A valine on one strand of the target, a phage tail assembly chaperone-like domain-containing protein, lay at the heart of the starting site, where consecutive residues of a nanobody (VHH) hydrogen-bonded to its backbone. All structures and binding outcomes here were computed, and no affinity measurement supports them.

Target sequence: MIIDAILKINPDAKVTVVGDDIDTCTITWHDGTAEISKDDIKAQLPSDLAIALTDLRIQRDSLLAETDFYALSDVTMSSDMTTYRQNLRDITTGLDTVEKVNNVTWPTKP

Starting binder: QVQLQESGGGLVQAGGSLRLSCTASGRTFRAYNMGWFRQAPGKEREFVATVSRNGDSTDYADSVKGRFTISRDNAKNTVYLQMNSLKPEDTAVYYCAALEPDYRRGVYQVKYWGQGTQVTVSS

In silico complex, binder last:
């Protein structure tokens, strides 16, 4: 998020941002806030791949959480569920482009 | 996508009142804080008021505090600006805005703008 990058540089910034693409957005600085160049803001932004992987991991963790009761010490987990959970833990393997992340095949819940 | 449409602008004498409405269409209105901004001729667009997603927190520019009230009706996907004790300096195009939530006062990420409605306050 562009605003998050701005606040990392100047936590006291007062600012309005229109648009979510650093190269095309409009930034208005309020109350005497010193302007920060778009180049400096961009240097604080995660890459598109890092953003995509973060979103993927959030979704993966949600799916794992749905099955966490099977991992309790007094529950015997089936081999299919063990494999499903392992495939979820490994979901980011080989995803080195945004296209691969966006087209990932999710394992099927047993 | 959210599309925003303002209404309720017009000509009013100083000391009068107007109520602006902004109706959202499209995807989830409730996901956003809502706000009003205004732009007078020859000036930059400035913050007027904001209301949180569930309506429990509001904020106002100092120039309008005590005279303007922002509210929202999530069942109707509508945000309102009640403007009382209007002054000629309130003359501007008023824009409804959908804002990313969870930022502190003075920090606004505008996701969507309305087309604007003209408010003219005569002396």
């Amino acid at each position: 998020m562009i605003i998050d990058a701005i606040l990392k540089i100047n936590p006291d910034a007062k600012v309005t941002v229109v648009g979510d693409d650093i190269d095309t957005c409009t930034i208005t600085w309020h109350d005497g806030t010193a302007e920060i160049s778009k180049d400096d803001i961009k240097a604080q932004l995660p890459s598109d791949l890092a953003i995509a992987l973060t979103d993927l991991r959030i979704q993966r963790d949600s799916l794992l959480a749905e099955t966490d009761f099977y991992a309790l010490s007094d529950v015997t987990m089936s081999s299919d569920m063990t494999t499903y959970r392992q495939n979820l833990r490994d979901i980011t393997t080989g995803l080195d482009t945004v296209e691969k992340v966006n087209n990932v095949t999710w394992p099927t819940k047993p | 996508q959210v599309q925003l449409q303002e209404s309720g602008g017009g000509l009013v004498q100083a000391g009068g009142s107007l109520r602006l409405s902004c109706t959202a269409s499209g995807r989830t209105f409730r996901a956003y804080n809502m706000g009003w901004f205004r732009q007078a001729p020859g000036k930059e667009r400035e913050f007027v008021a904001t209301v949180s997603r569930n309506g429990d927190s509001t904020d106002y520019a100092d120039s309008v505090k005590g005279r303007f009230t922002i509210s929202r009706d999530n069942a109707k996907n509508t945000v309102y600006l009640q403007m009382n004790s209007l002054k000629p300096e309130d003359t501007a195009v008023y824009y409804c805005a959908a804002l990313e939530p969870d930022y502190r006062r003075g920090v606004y990420q505008v996701k969507y703008w309305g087309q604007g409605t003209q408010v003219t306050v005569s002396s």

Numbering is sequential along each chain, with no antibody scheme applied. That valine, V17, belonged to the target strand K14–V18, with which the binder's CDR3 paired backbone to backbone. Binder Y103 and V107 covered I3 and L7 on a neighbouring target helix, while framework residues F37 and W113 rested on target T16 and V18. Each candidate was built from the current lead, initially the starting binder, and compared with it.

## Candidate 1: G106S

With G106S, predicted binding dropped. In the lead, CDR3 residue G106 shared a backbone hydrogen bond with target V15, but the mutant could not be placed reliably. Glycine allows close approach and unusual backbone angles, either of which serine may have hindered.

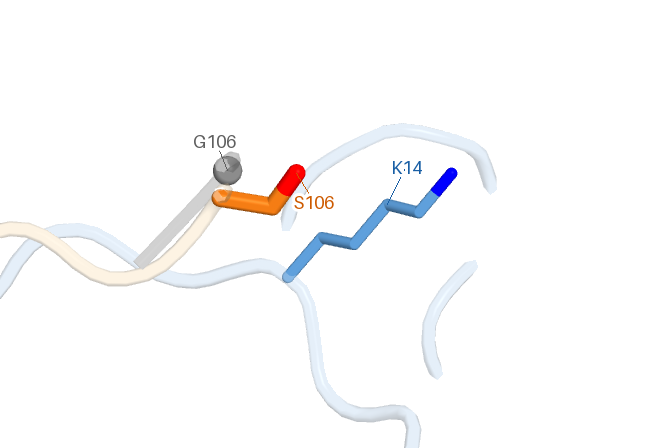
G106S near target K14, with the old side chain in gray, the new one in orange and target residues in blue. Throughout, dashed lines are the polar contacts of just the one model drawn; the description keeps to bonds found in a majority of the models.

## Candidate 2: V107Y

When V107Y was applied, modelled binding went down sharply. The CDR3 valine had nestled against target I3 and L7, whereas the tyrosine variant had no dependable binding geometry. A large ring was probably too bulky for this hydrophobic patch.

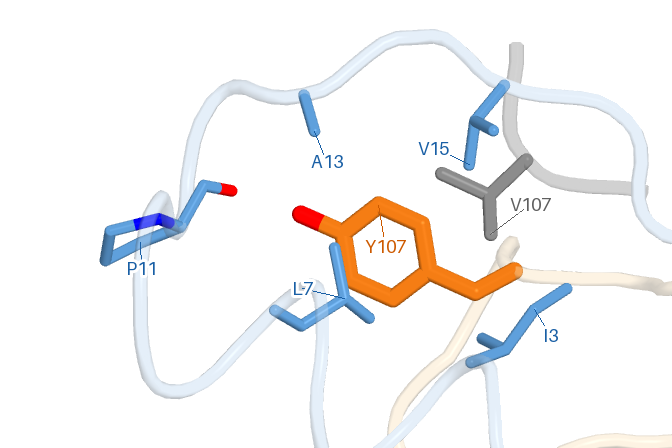
V107Y, overlaid on the earlier pose, with target I3, L7 and V15.

## Candidate 3: Q109R

Relative to the current lead, Q109R gave a poorer predicted binder. Q109 in CDR3 had touched target I3 and V17 and hydrogen-bonded to the backbone of V17 and G19. The mutant's placement was uncertain, perhaps because a longer, charged arginine could not reproduce the amide's fit.

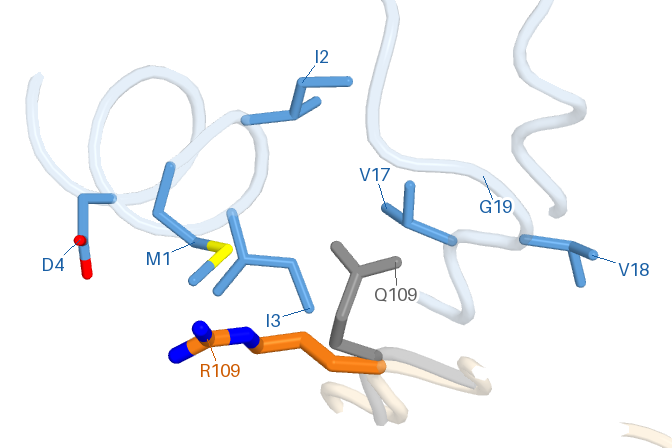
Q109R, overlaid on the earlier pose, with target I3, V17 and G19.

## Candidate 4: R104K and G106W

Following R104K and G106W, the modelled complex was less stable. CDR3 residue R104 had hydrogen-bonded to the backbone of target P11, D12 and A13, and no trustworthy pose emerged for the pair. Tryptophan at the glycine position was a plausible cause, though the effects were not separated.

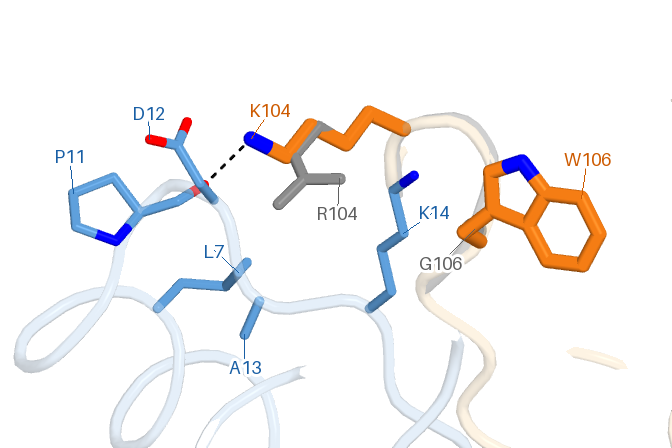
R104K and G106W with target P11, D12, A13 and K14.

## Candidate 5: Y108H

With Y108H, computed binding fell. Y108, midway along the paired CDR3 segment, had formed backbone hydrogen bonds with target V15 and V17 and lain against T16. Histidine offers the same backbone groups, so the uncertain pose suggested that the tyrosine side chain helped seat the strand.

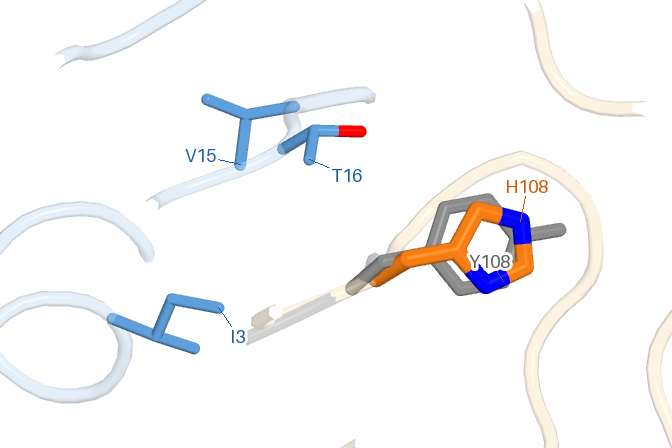
Y108H, overlaid on the earlier pose, with target I3, V15 and T16.

## Candidate 6: G106S and Y108F

Applying G106S and Y108F sent predicted binding down steeply. Both positions had bonded to target V15, and the variant found no convincing placement. The decline exceeded that for G106S alone, hinting that the tyrosine hydroxyl mattered, although no observed contact in the models explained why.

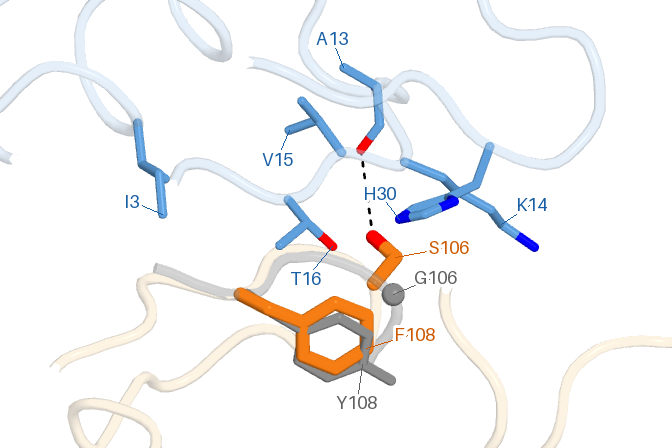
G106S and Y108F with target K14, V15, T16 and H30.

## Candidate 7: G106T and Y108W

Against the current lead, G106T with Y108W made a much poorer predicted binder. The pairing with target V15 and V17 could no longer be modelled with confidence. A branched threonine and a larger ring might each have crowded the strand.

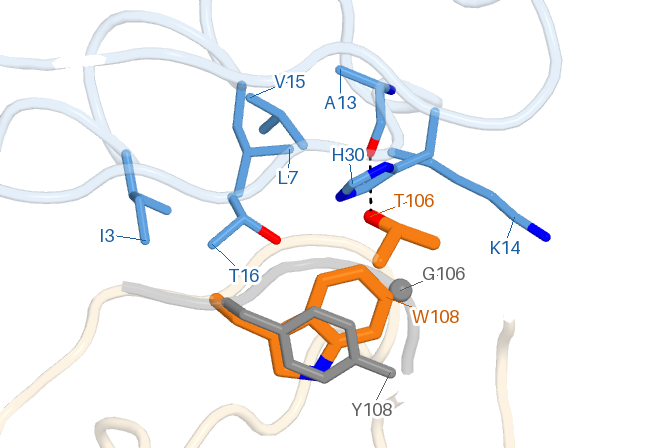
G106T and Y108W with target K14, V15, T16 and H30.

## Candidate 8: G106E

Following G106E, the computed complex was far less stable. Where glycine had bonded to target V15, glutamate left the pose unresolved. Any attraction to nearby target K14 apparently could not make up for losing glycine.

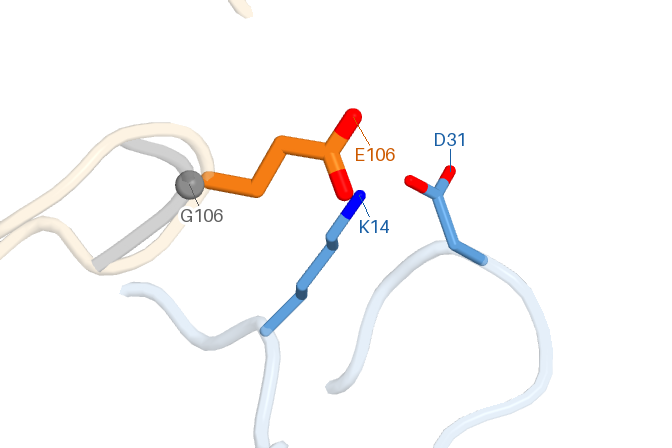
G106E, overlaid on the earlier pose, with target K14 and D31.

## Candidate 9: R104E and Y108D

With R104E and Y108D, predicted binding dropped heavily, and no credible pose remained. Glutamate cannot donate hydrogen bonds to the target's P11–A13 backbone as arginine had, and aspartate lacks a ring to cover target T16. Either loss could have been responsible.

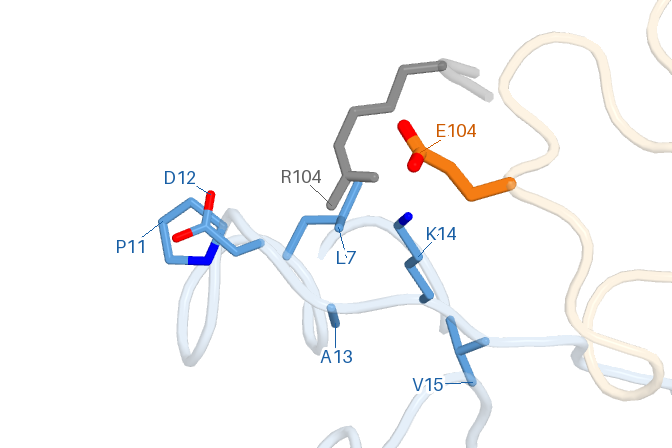
R104E, overlaid on the earlier pose, with target P11, D12 and A13.

## Candidate 10: R104Y and Q109L

When R104Y and Q109L were applied, modelled binding went down. The original side chains had bonded to the target backbone at P11–A13 and at V17 and G19, respectively. The variant's position was ill-defined, possibly because these less polar replacements offered fewer hydrogen-bonding groups.

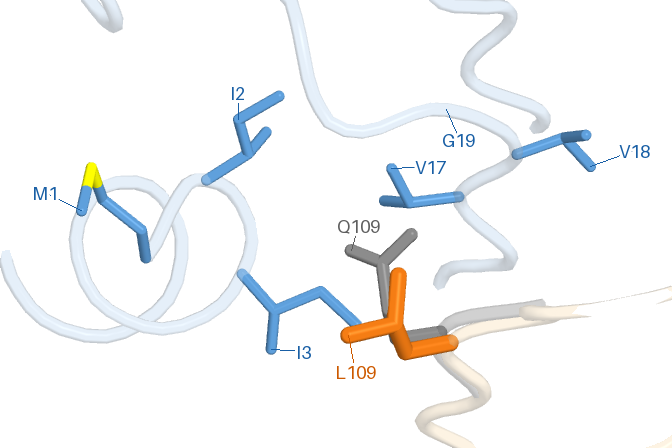
Q109L with target I3, V17 and G19.

## Candidate 11: R104K and V110I

Relative to the current lead, R104K with V110I gave a better predicted binder, and both were carried forward. K104 retained only the backbone bond to target P11. I110, in CDR3, preserved valine's backbone bond to target V17 and its contact with V18, and also reached T16, a plausible benefit of the extra carbon.

Elsewhere, binder T28 met target Q59, binder A31 bonded through its backbone to target S62, and binder E100 came close to the like-charged target D55. Binder Q109 lost its bond to V17. With the interface shifting so widely, neither mutation could be credited alone.

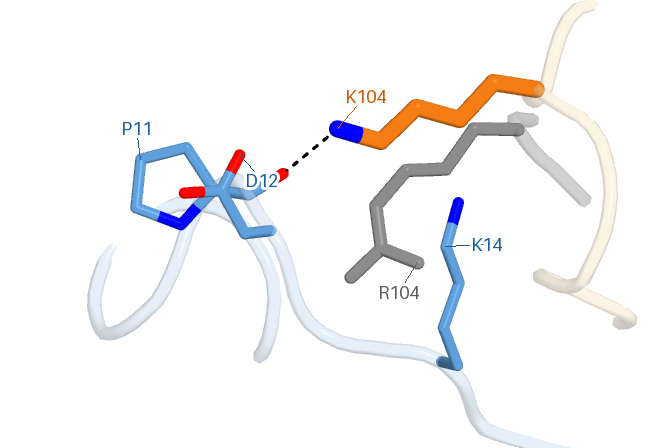
R104K with target P11, D12 and K14, the old binder overlaid on the new pose.

## Candidate 12: T28H

Following T28H, the modelled complex was more stable, and the candidate became the current lead. This CDR1 threonine had touched only target Q59. Histidine also lay against target L63 and W106 and hydrogen-bonded to the tryptophan, suggesting that a polar ring suited this partly hydrophobic surface. Binder Y32 gained a hydrogen bond to target Q59, and Q109 recovered its bond to V17.

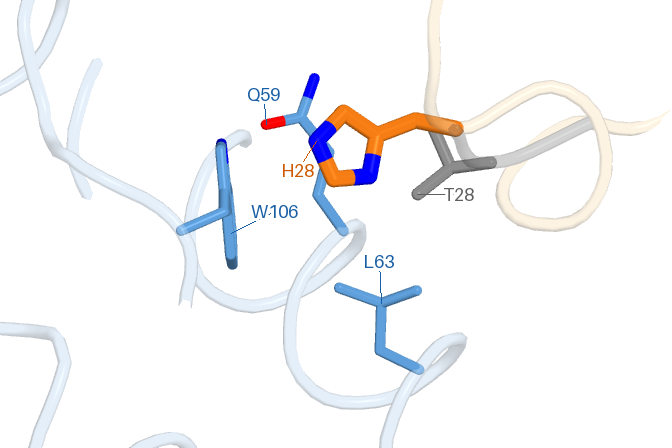
T28H with target Q59, L63 and W106.

## Candidate 13: G106A

With G106A, predicted binding fell sharply. The glycine had still been bonded to target V15, yet adding just a methyl group prevented reliable placement. Together with the earlier substitutions, this implied a need for glycine itself.

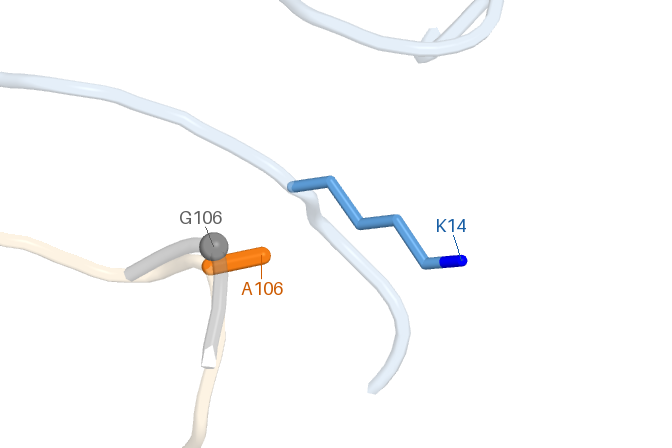
G106A beside target K14.

## Candidate 14: R53S and E100N

Applying R53S and E100N brought computed binding down. CDR2 position 53 made no persistent target contact before or after. In CDR3, asparagine removed the like-charge pairing with target D55 but traded contact with target M1 for I58, while binder Y32 lost a hydrogen bond to D55. Those losses may have outweighed the charge relief, though an indirect effect of R53S remained possible.

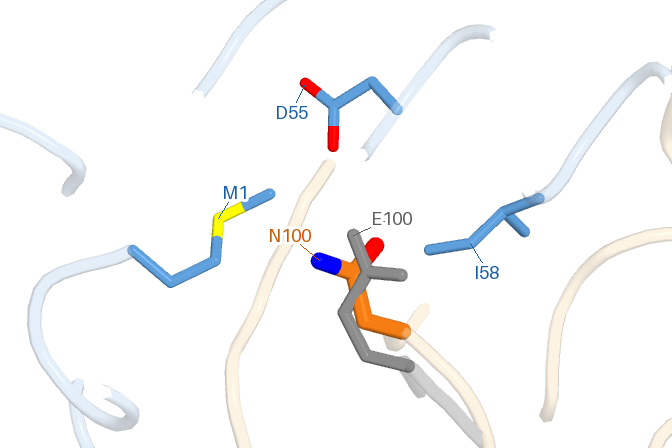
E100N with target M1, D55 and I58.

## Candidate 15: P101A and Y108R

Against the current lead, P101A with Y108R made a far poorer predicted binder. P101 in CDR3 had rested on target I58, and Y108 on T16, but the variant lacked a believable pose. Losing proline's rigidity, tyrosine's ring or both may have unsettled the loop.

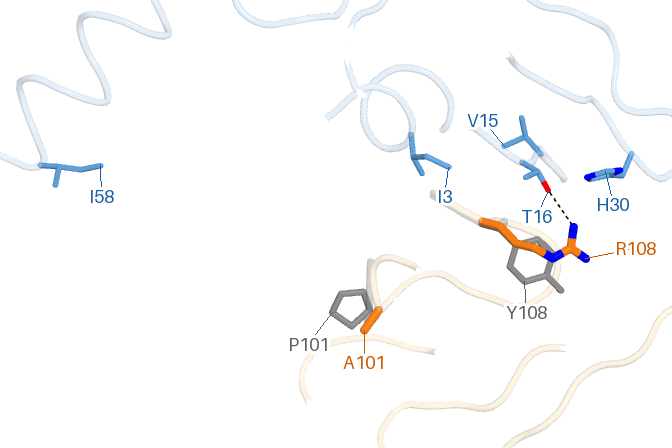
P101A and Y108R with target V15, T16 and I58.

## Candidate 16: R53K and Y103E

Following R53K and Y103E, the modelled complex was much less stable. Position 53 again had no lasting contact. Y103 had covered target I3, D4 and L7 and hydrogen-bonded to D4, and glutamate kept none of this. Bonds from binder Y32 to target D55 and from Q109 to the I3 backbone also vanished. An acid facing D4 and a hydrophobic patch was the likelier, though unisolated, cause.

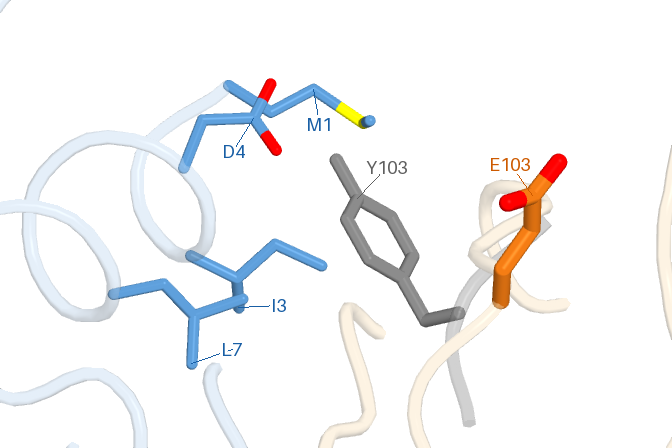
Y103E with target I3, D4 and L7.

## Candidate 17: E100M

With E100M, predicted binding rose, and the mutation was kept. Glutamate had touched target M1 while sitting close to the negative charge of D55. Methionine lay against M1, D55 and I58 together. Since the asparagine-containing candidate had declined, the benefit probably came from hydrophobic reach as well as neutrality.

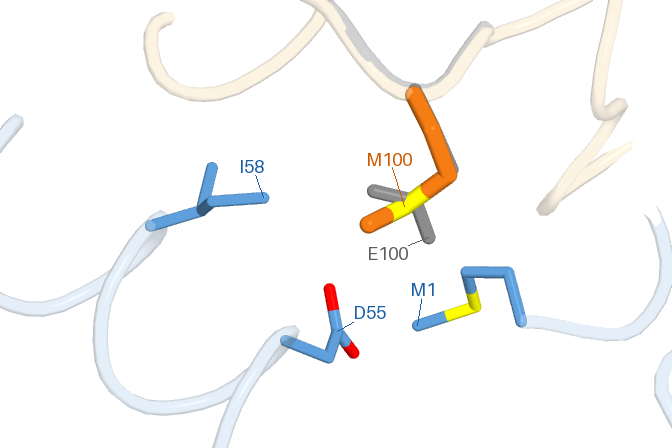
E100M with target M1, D55 and I58.

## The resulting design

The best design carried T28H, E100M, R104K and V110I. Its interface was modelled with confidence, and its predicted binding was far better than that of the starting binder.

Final binder: QVQLQESGGGLVQAGGSLRLSCTASGRHFRAYNMGWFRQAPGKEREFVATVSRNGDSTDYADSVKGRFTISRDNAKNTVYLQMNSLKPEDTAVYYCAALMPDYKRGVYQIKYWGQGTQVTVSS

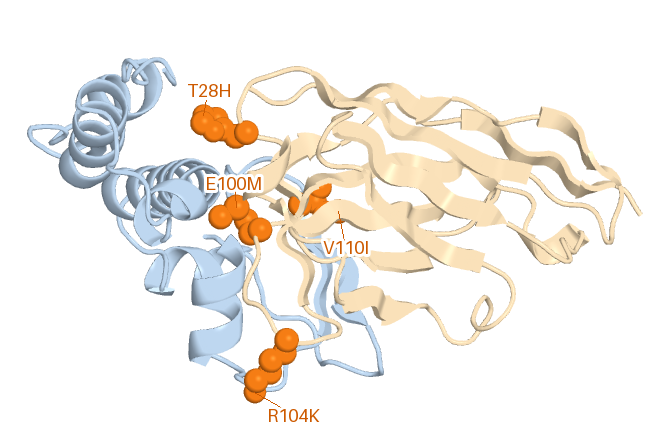
The whole final complex, with the target in pale blue, the binder in pale orange and side chains differing from the start as orange spheres.

## What the target wants

The predictions favored a CDR3 paired with the backbone of target V15–V17, using glycine at binder position 106, tyrosine at 108 and glutamine at 109. Isoleucine at 110 covered target T16 and V18, although it was tested only alongside lysine at 104. The target's I3/L7 patch suited a compact valine at 107 and a tyrosine at 103 that could also bond to D4.

Around the target helix running from D55 to E66, the models favored a polar ring at binder position 28 and a long, neutral, hydrophobic side chain at 100. Binder A31, Y32 and P101 added contacts there, and R30 and K111 formed salt bridges with target E66 and with D20 and D55, respectively.

The predictions argued against any side chain at binder position 106, a bulky ring at 107, replacing Y108 or Q109, and acidic residues facing target D4 or D55.